Mutating a minibinder against an IclR-ED domain

A tryptophan sits on a helix of our target, beside a strand lined with leucine, valine and alanine. The target is an IclR-ED domain-containing protein from Actinomycetes, possibly just one domain of it, and its partner is a 73-residue minibinder. All the structures and binding outcomes here come from computation, and none from measurement.

Target sequence: MLRVGDRAGRVLPAHLASGGKAVLAALPAPDLTRRYTGTDVDLPRLRRELALVRKRGFAINDQLTETGLTAVGVLMHWPSADEPAAALSVALPSVRFDHDLLPMWVAALSATVAAVVRDLAA

Starting binder: DDDDEVEVEERDADGGRAVSVYYRSRENRRRGEPDLVLTPYVLRDDHLVPAPGPSPNAIEILKRAARRLARLR

The two are predicted to dock like this:
Amino acid sequence: MLRVGDRAGRVLPAHLASGGKAVLAALPAPDLTRRYTGTDVDLPRLRRELALVRKRGFAINDQLTETGLTAVGVLMHWPSADEPAAALSVALPSVRFDHDLLPMWVAALSATVAAVVRDLAA
Amino acid sequence: DDDDEVEVEERDADGGRAVSVYYRSRENRRRGEPDLVLTPYVLRDDHLVPAPGPSPNAIEILKRAARRLARLR
Repeated sequence: MLRVGDRAGRVLPAHLASGGKAVLAALPAPDLTRRYTGTDVDLPRLRRELALVRKRGFAINDQLTETGLTAVGVLMHWPSADEPAAALSVALPSVRFDHDLLPMWVAALSATVAAVVRDLAA
Repeated sequence: DDDDEVEVEERDADGGRAVSVYYRSRENRRRGEPDLVLTPYVLRDDHLVPAPGPSPNAIEILKRAARRLARLR
């Protein structure tokens, strides 16, 4: 039984989580090397995935952290701040996820990010 | 009358209190499950942690976003 609410607020591995991949895609390549050298992460595969994230503007976790859970994440950036990079992620049961709606989901997330960023700048 | 619920849950997190926004349709409320959860995150080292301390206005923006996302089903 999937419990989407039980996953909210959890610490997630960045290379698997949708928000994590969105943030990692914005980092310089040497930073990725420092983070993942000496780990079990397949770094060449991660780099290829993150290149796609940079090109399309969003990341997806389609059941990689948990069977039955799908999440979509977009970068939420503060360009001139010293703060760590941030992301906005929506998570839902995979059975409710419709890939045909993905562009509209991404647009809604991106608009939300822009509104939050404007609020911080005011 | 809107039987759907938008709920904000706060949790202790590194650097303050983090929030997640839940959307629960009437059907899923009876099953004890949210339709979706919207969470801001920050990167710490190699892990993603819930972002602490969004403003009250940012929380309202996130609540509206959860409703918008839920309508895209």

That tryptophan is W105. The binder's second helix rests against it, while the binder's third strand pairs with the target's backbone from A85 to A91. We compare each candidate with the running best. Throughout, mutated residues belong to the binder, and the residues they touch belong to the target.

We begin with L48->A + L72->I. L48, on the fourth strand, lies against G19 and G20 and makes a backbone hydrogen bond with L12. L72, near the C terminus, touches M104 and W105. The candidate ranks better and becomes the running best. A48 keeps only the backbone bond, while I72 adds L101. That wider nonpolar contact may help, though we cannot separate the two mutations.

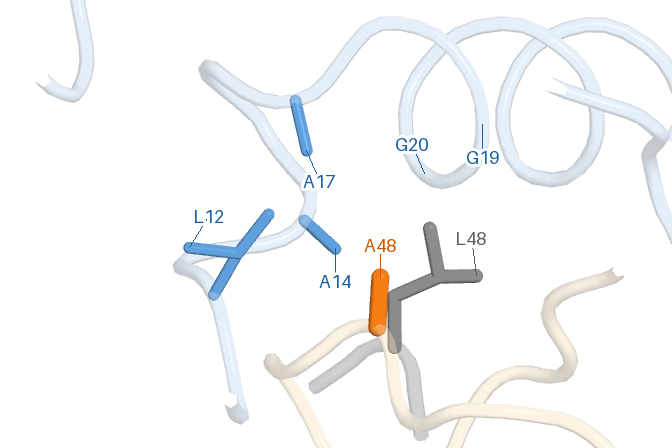
L48->A near target L12, G19 and G20, with the old side chain gray, the new one orange and target residues blue. Throughout, dashed lines are the polar contacts of just the one model drawn; the description keeps to bonds found in a majority of the models.

Next comes R11->K + V37->I. R11, on the first strand, forms a salt bridge with D6, and V37, on the third, pairs with the backbone of A91. The change is predicted to be neutral, and we leave it behind. K11 loses the bridge while I37 reaches L2, so a loss and a gain may cancel.

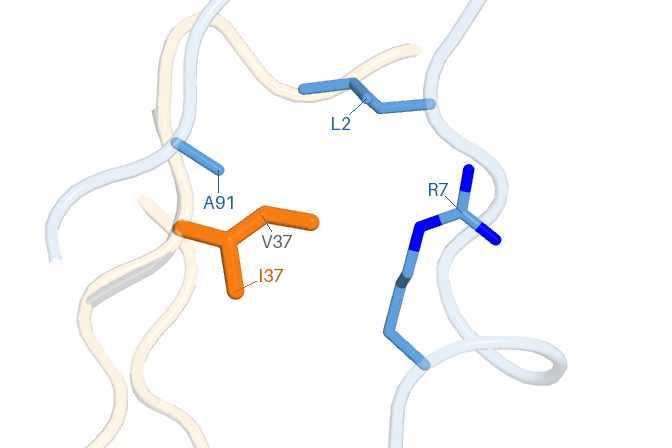
V37->I with target L2, R7 and A91.

Now take R11->F + P34->A + V42->L. R11 has its bridge to D6, loop residue P34 grazes V4 and P93, and V42, on the third strand, touches A86. This set is predicted to be beneficial, and all three mutations join the running best. F11 lies on A8 and G9, A34 touches L2 and bonds to its backbone, and L42 keeps A86. Small target residues plausibly leave room for a flat ring, and alanine has the backbone NH that proline lacks. Either could contribute.

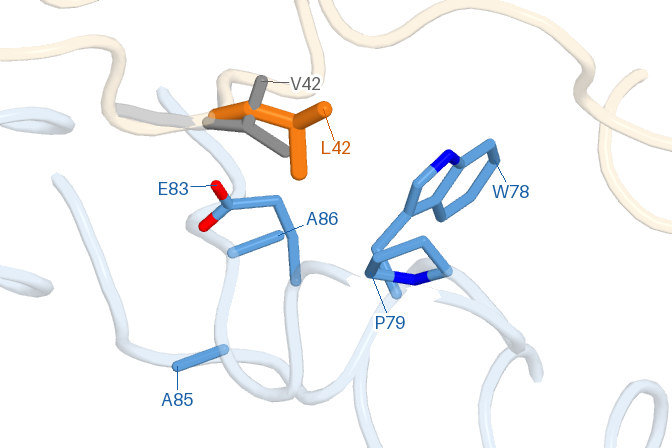
V42->L with target W78, A85 and A86.

In N28->E + V37->Y + T39->Q, first-helix N28 starts out brushing R96, V37 touches L2 and A91, and T39 pairs with the backbone of S89. The ranking is about the same, so the running best stays. E28 gains a salt bridge with R96, Y37 trades L2 for R7, and both strand positions keep their backbone bonds. The pairing here seems to accept different side chains.

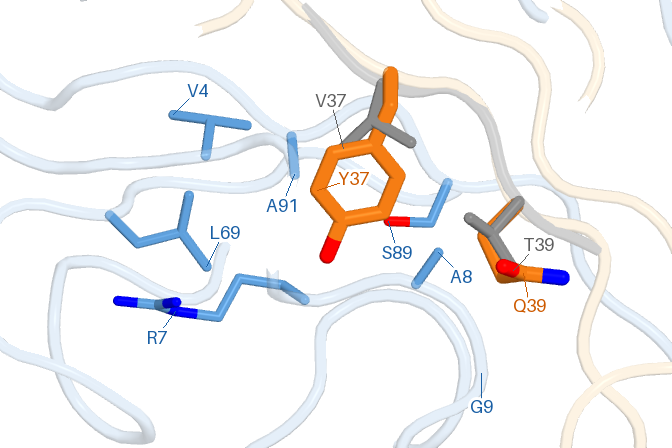
V37->Y + T39->Q with target R7, S89 and A91.

Consider G32->A + L62->I. G32 sits in a loop skimming L2, R3 and V4, and L62, on the second helix, leans on L88. The pair ranks far worse. A32 skims only L2, and I62 leaves L88 for faint contact with T112 and V116. The loop may need glycine's flexibility, or the helix may suffer from a beta-branched side chain.

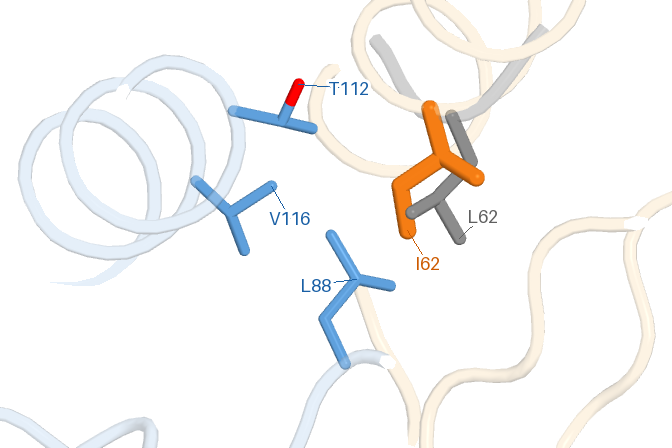
L62->I with target L88, T112 and V116.

With F11->Y + A51->D, we change the ring over A8 and G9 and a loop alanine against W78. By the model, this candidate is much less likely to bind. Y11 keeps the same partners, but D51 has no stable contact. A charge may be a poor substitute for a methyl group beside tryptophan, although the new hydroxyl could also carry a cost.

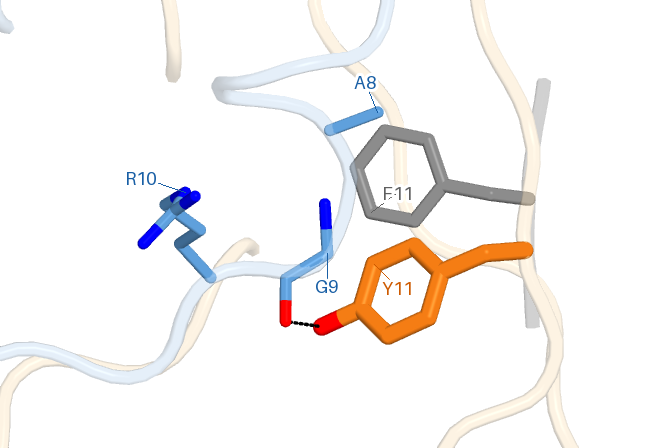
F11->Y with target A8, G9 and R10.

We turn to E9->P + L36->N + R73->L. First-strand E9 hydrogen-bonds to the backbone of G5, third-strand L36 covers V90, and terminal R73 hardly reaches L101. The combination is predicted to be strongly deleterious. L73 gains W105 and a backbone bond to R96, but P9 loses G5 and N36 comes off V90. Proline may disrupt the strand, and a polar amide probably suits valine poorly.

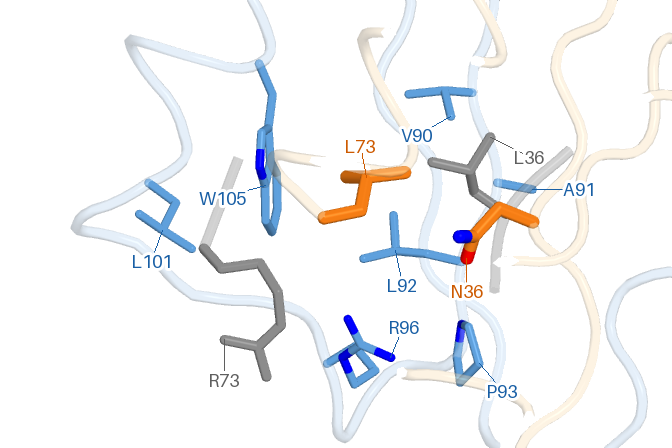
L36->N + R73->L with target V90, R96, L101 and W105.

What about D35->Y + L36->K + L69->Y? D35 forms a salt bridge with R96, L36 covers V90, and second-helix L69 nestles among V90, W105, A108 and L109. The result is far inferior by the score. Y35 touches R96 without pairing charges, K36 lies against V90 and W105, and Y69 retains only A108. The likely costs are a lost bridge, a charge in a greasy patch and an oversized ring.

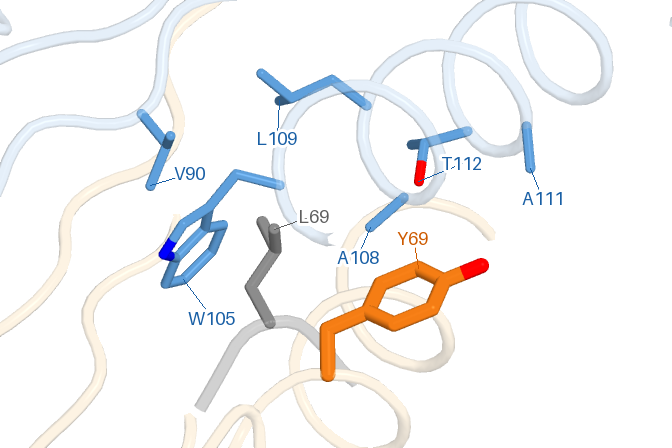
L69->Y with target V90, W105, A108 and L109.

The candidate A48->L + L62->I revisits two positions, where A48 bonds to the backbone of L12 and L62 touches L88. It ranks about level and is not kept. L48 regains G19 and G20, and I62 again leaves L88. This points toward G32->A as the trouble when we saw L62->I before, unless the restored leucine is compensating here.

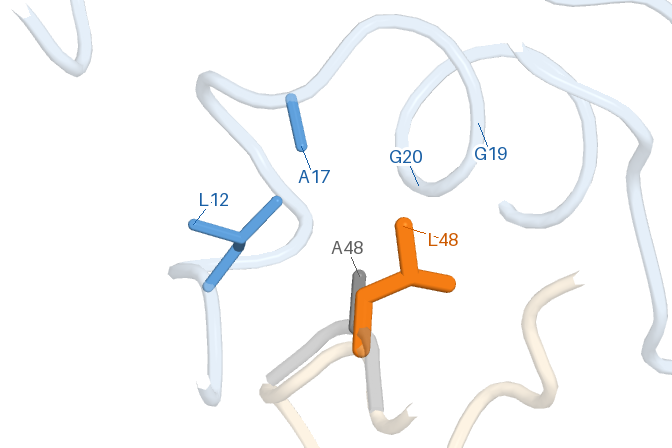
A48->L with target L12, G19 and G20.

Then we have L38->P + R73->K. L38 lies on L88 and V90 from within the pairing strand, while R73 just brushes L101. This is expected to be a much weaker binder, and the model cannot place it reliably on the target. Proline is the likelier cause, since it both removes a large nonpolar side chain and distorts a strand's backbone.

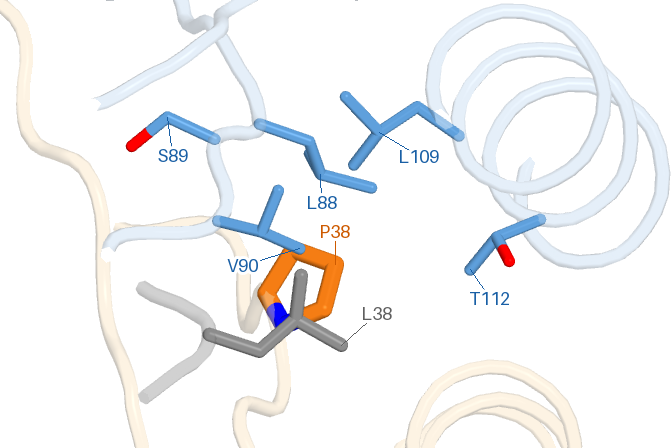
L38->P with target L88, S89 and V90.

In L43->I + A58->M, third-strand L43 starts against V23, L24 and R35, and second-helix A58 scarcely meets V116 and D119. The predicted effect is neutral, leaving the running best in place. I43 shifts to A14, G20 and V23, and M58 reaches W78, V116 and L120. The binder's D35 loses its bridge to R96, which may offset the added packing.

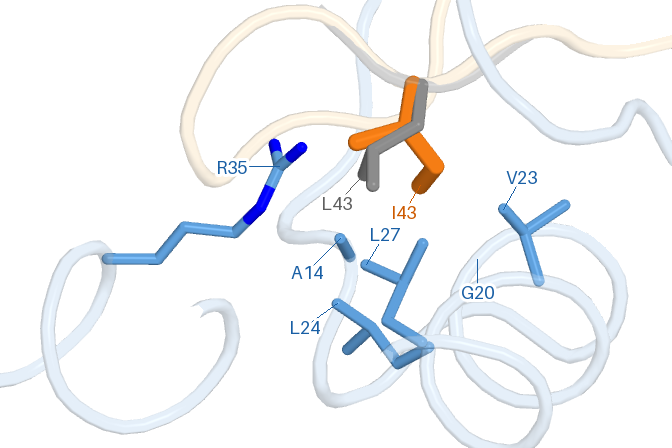
L43->I with target A14, G20, V23, L24 and R35.

Our next candidate is F11->T + D45->W + R73->L. F11 covers A8 and G9, loop residue D45 makes a backbone hydrogen bond to R35, and R73 grazes L101. It ranks worse. T11 keeps both partners, W45 adds packing against R34 and R35, and L73 meets R96 and W105. These contacts do not explain the decline, though threonine offers less surface than phenylalanine.

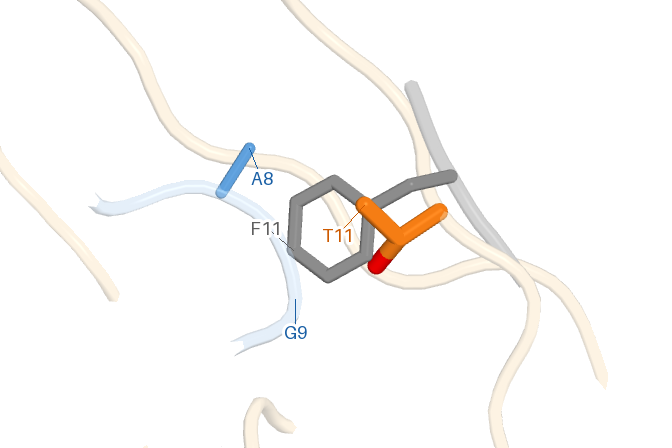
F11->T with target A8 and G9.

Now look at V49->E + A51->S + S55->D, in the fourth strand and the following loop. V49 touches V11, A51 touches W78, and S55 hydrogen-bonds to D119. Together the mutations are predicted to be deleterious. E49 still meets V11, but S51 loosens from W78, and D55 puts a negative charge beside D119. Repulsion in place of a hydrogen bond is a plausible contributor.

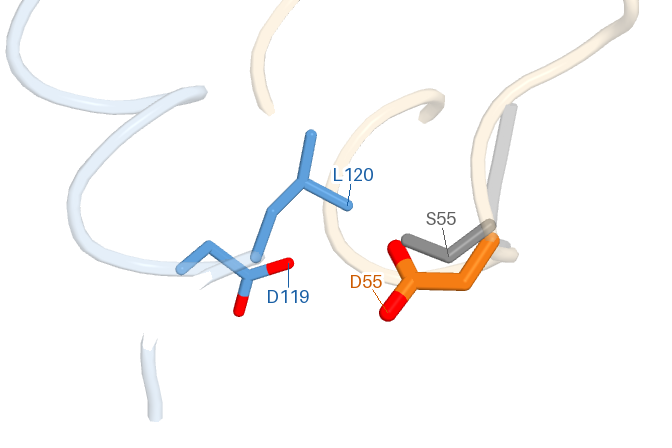
S55->D with target D119 and L120.

Facing the target's N terminus, we have E9->L + G32->M + E33->Y. E9 bonds to G5, G32 skims L2 through V4, and its loop neighbour E33 rests on M1. The candidate ranks far worse, with no dependable arrangement of the complex. We have no contacts to read, but losing either the hydrogen bond or the flexible glycine would fit the earlier results.

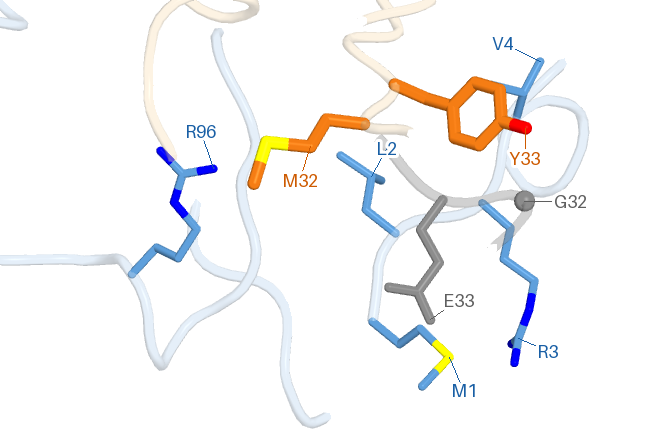
G32->M + E33->Y, overlaid on the running best's pose, with target M1, L2, R3 and V4.

Three aromatic rings arrive with L43->W + L62->F + I72->Y. L43 touches V23, L24 and R35, L62 touches L88, and I72 spans L101, M104 and W105. This design is inferior by the score. W43 keeps V23 alone of those partners and gains a backbone bond with A85, F62 adds T112 and V116, and Y72 gains a backbone bond to W105 but loses L101. Rigid rings may fit these surfaces less well than aliphatic side chains.

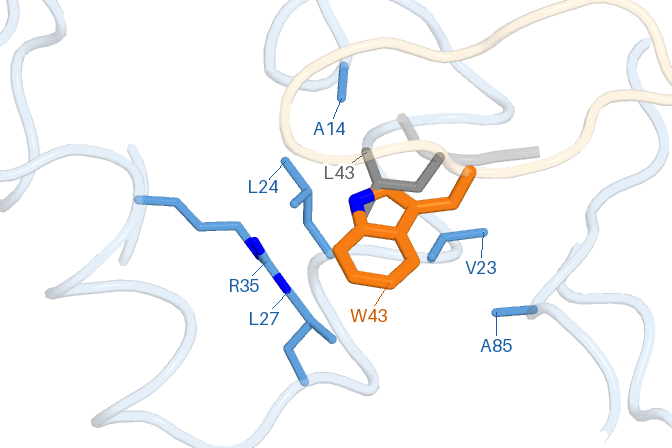
L43->W with target V23, L24, R35 and A85.

Take E9->W + L38->S, which changes the glutamate bonded to G5 and the leucine on L88 and V90. The model finds binding much less likely and settles on no trustworthy placement. Serine does not constrain a backbone as proline does, so the leucine side chain itself may matter. But every candidate that replaces E9 also falls sharply, so the cause remains open.

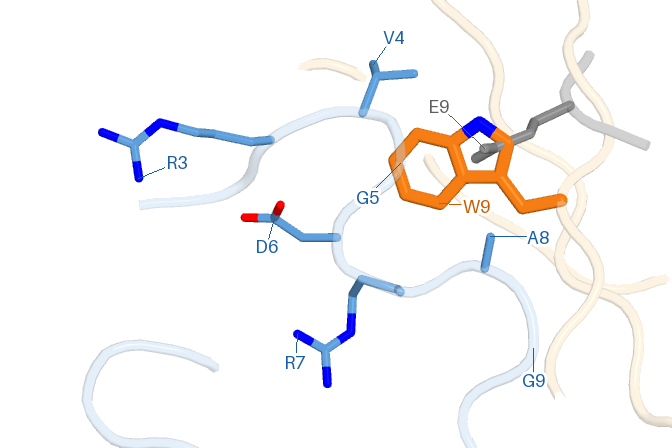
E9->W, overlaid on the running best's pose, with target V4, G5 and D6.

In G32->A + L42->Y + P50->M, G32 starts in light contact with L2 through V4, L42 rests on A86, and fourth-strand P50 rests on G9. The candidate is expected to be a far weaker binder. Y42 adds P84, M50 keeps G9, and A32 stays peripheral, while the binder's A34 stops packing against L2. Such small shifts hardly explain the drop, but all candidates lacking G32 fare this way, suggesting that the loop's shape depends on it.

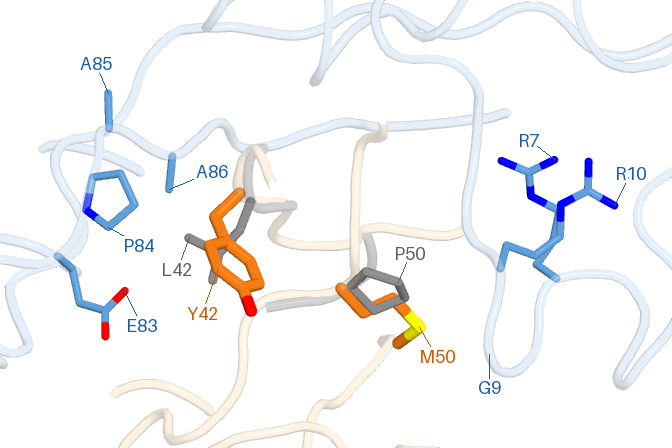
L42->Y + P50->M with target G9, P84 and A86.

The best design overall is therefore the third candidate, carrying R11->F + P34->A + V42->L + L48->A + L72->I. It ranks better than the start, and its interface is predicted with confidence.

Final binder: DDDDEVEVEEFDADGGRAVSVYYRSRENRRRGEADLVLTPYLLRDDHAVPAPGPSPNAIEILKRAARRLARIR

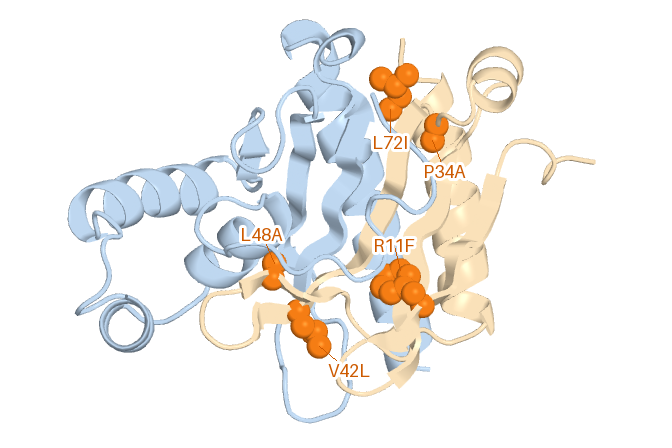
The final complex, with the target pale blue, the binder pale orange and side chains that differ from the start as orange spheres.

So what does this target want? The predictions favor a binder strand paired with target A87, S89 and A91, with aliphatic side chains alongside: binder L36 and L38 over target V90 and L88, and binder L69 and I72 around target W105. Toward the target's N terminus, they favor a phenylalanine at binder position 11, a free backbone NH at 34, a hydrogen-bonding glutamate at 9 and a glycine at 32. They also favor small, nonpolar A51 against target W78, and uncharged, polar S55 beside target D119.

The predictions argue against new prolines in the binder's strands, polar groups or bulky rings in the patch around target V90 and W105, and a negative charge beside target D119. Since the mutations always come in groups, each of these assignments is an inference. Extra contacts alone often bring no predicted gain, and the favored designs add theirs while preserving the paired strand and its nonpolar packing.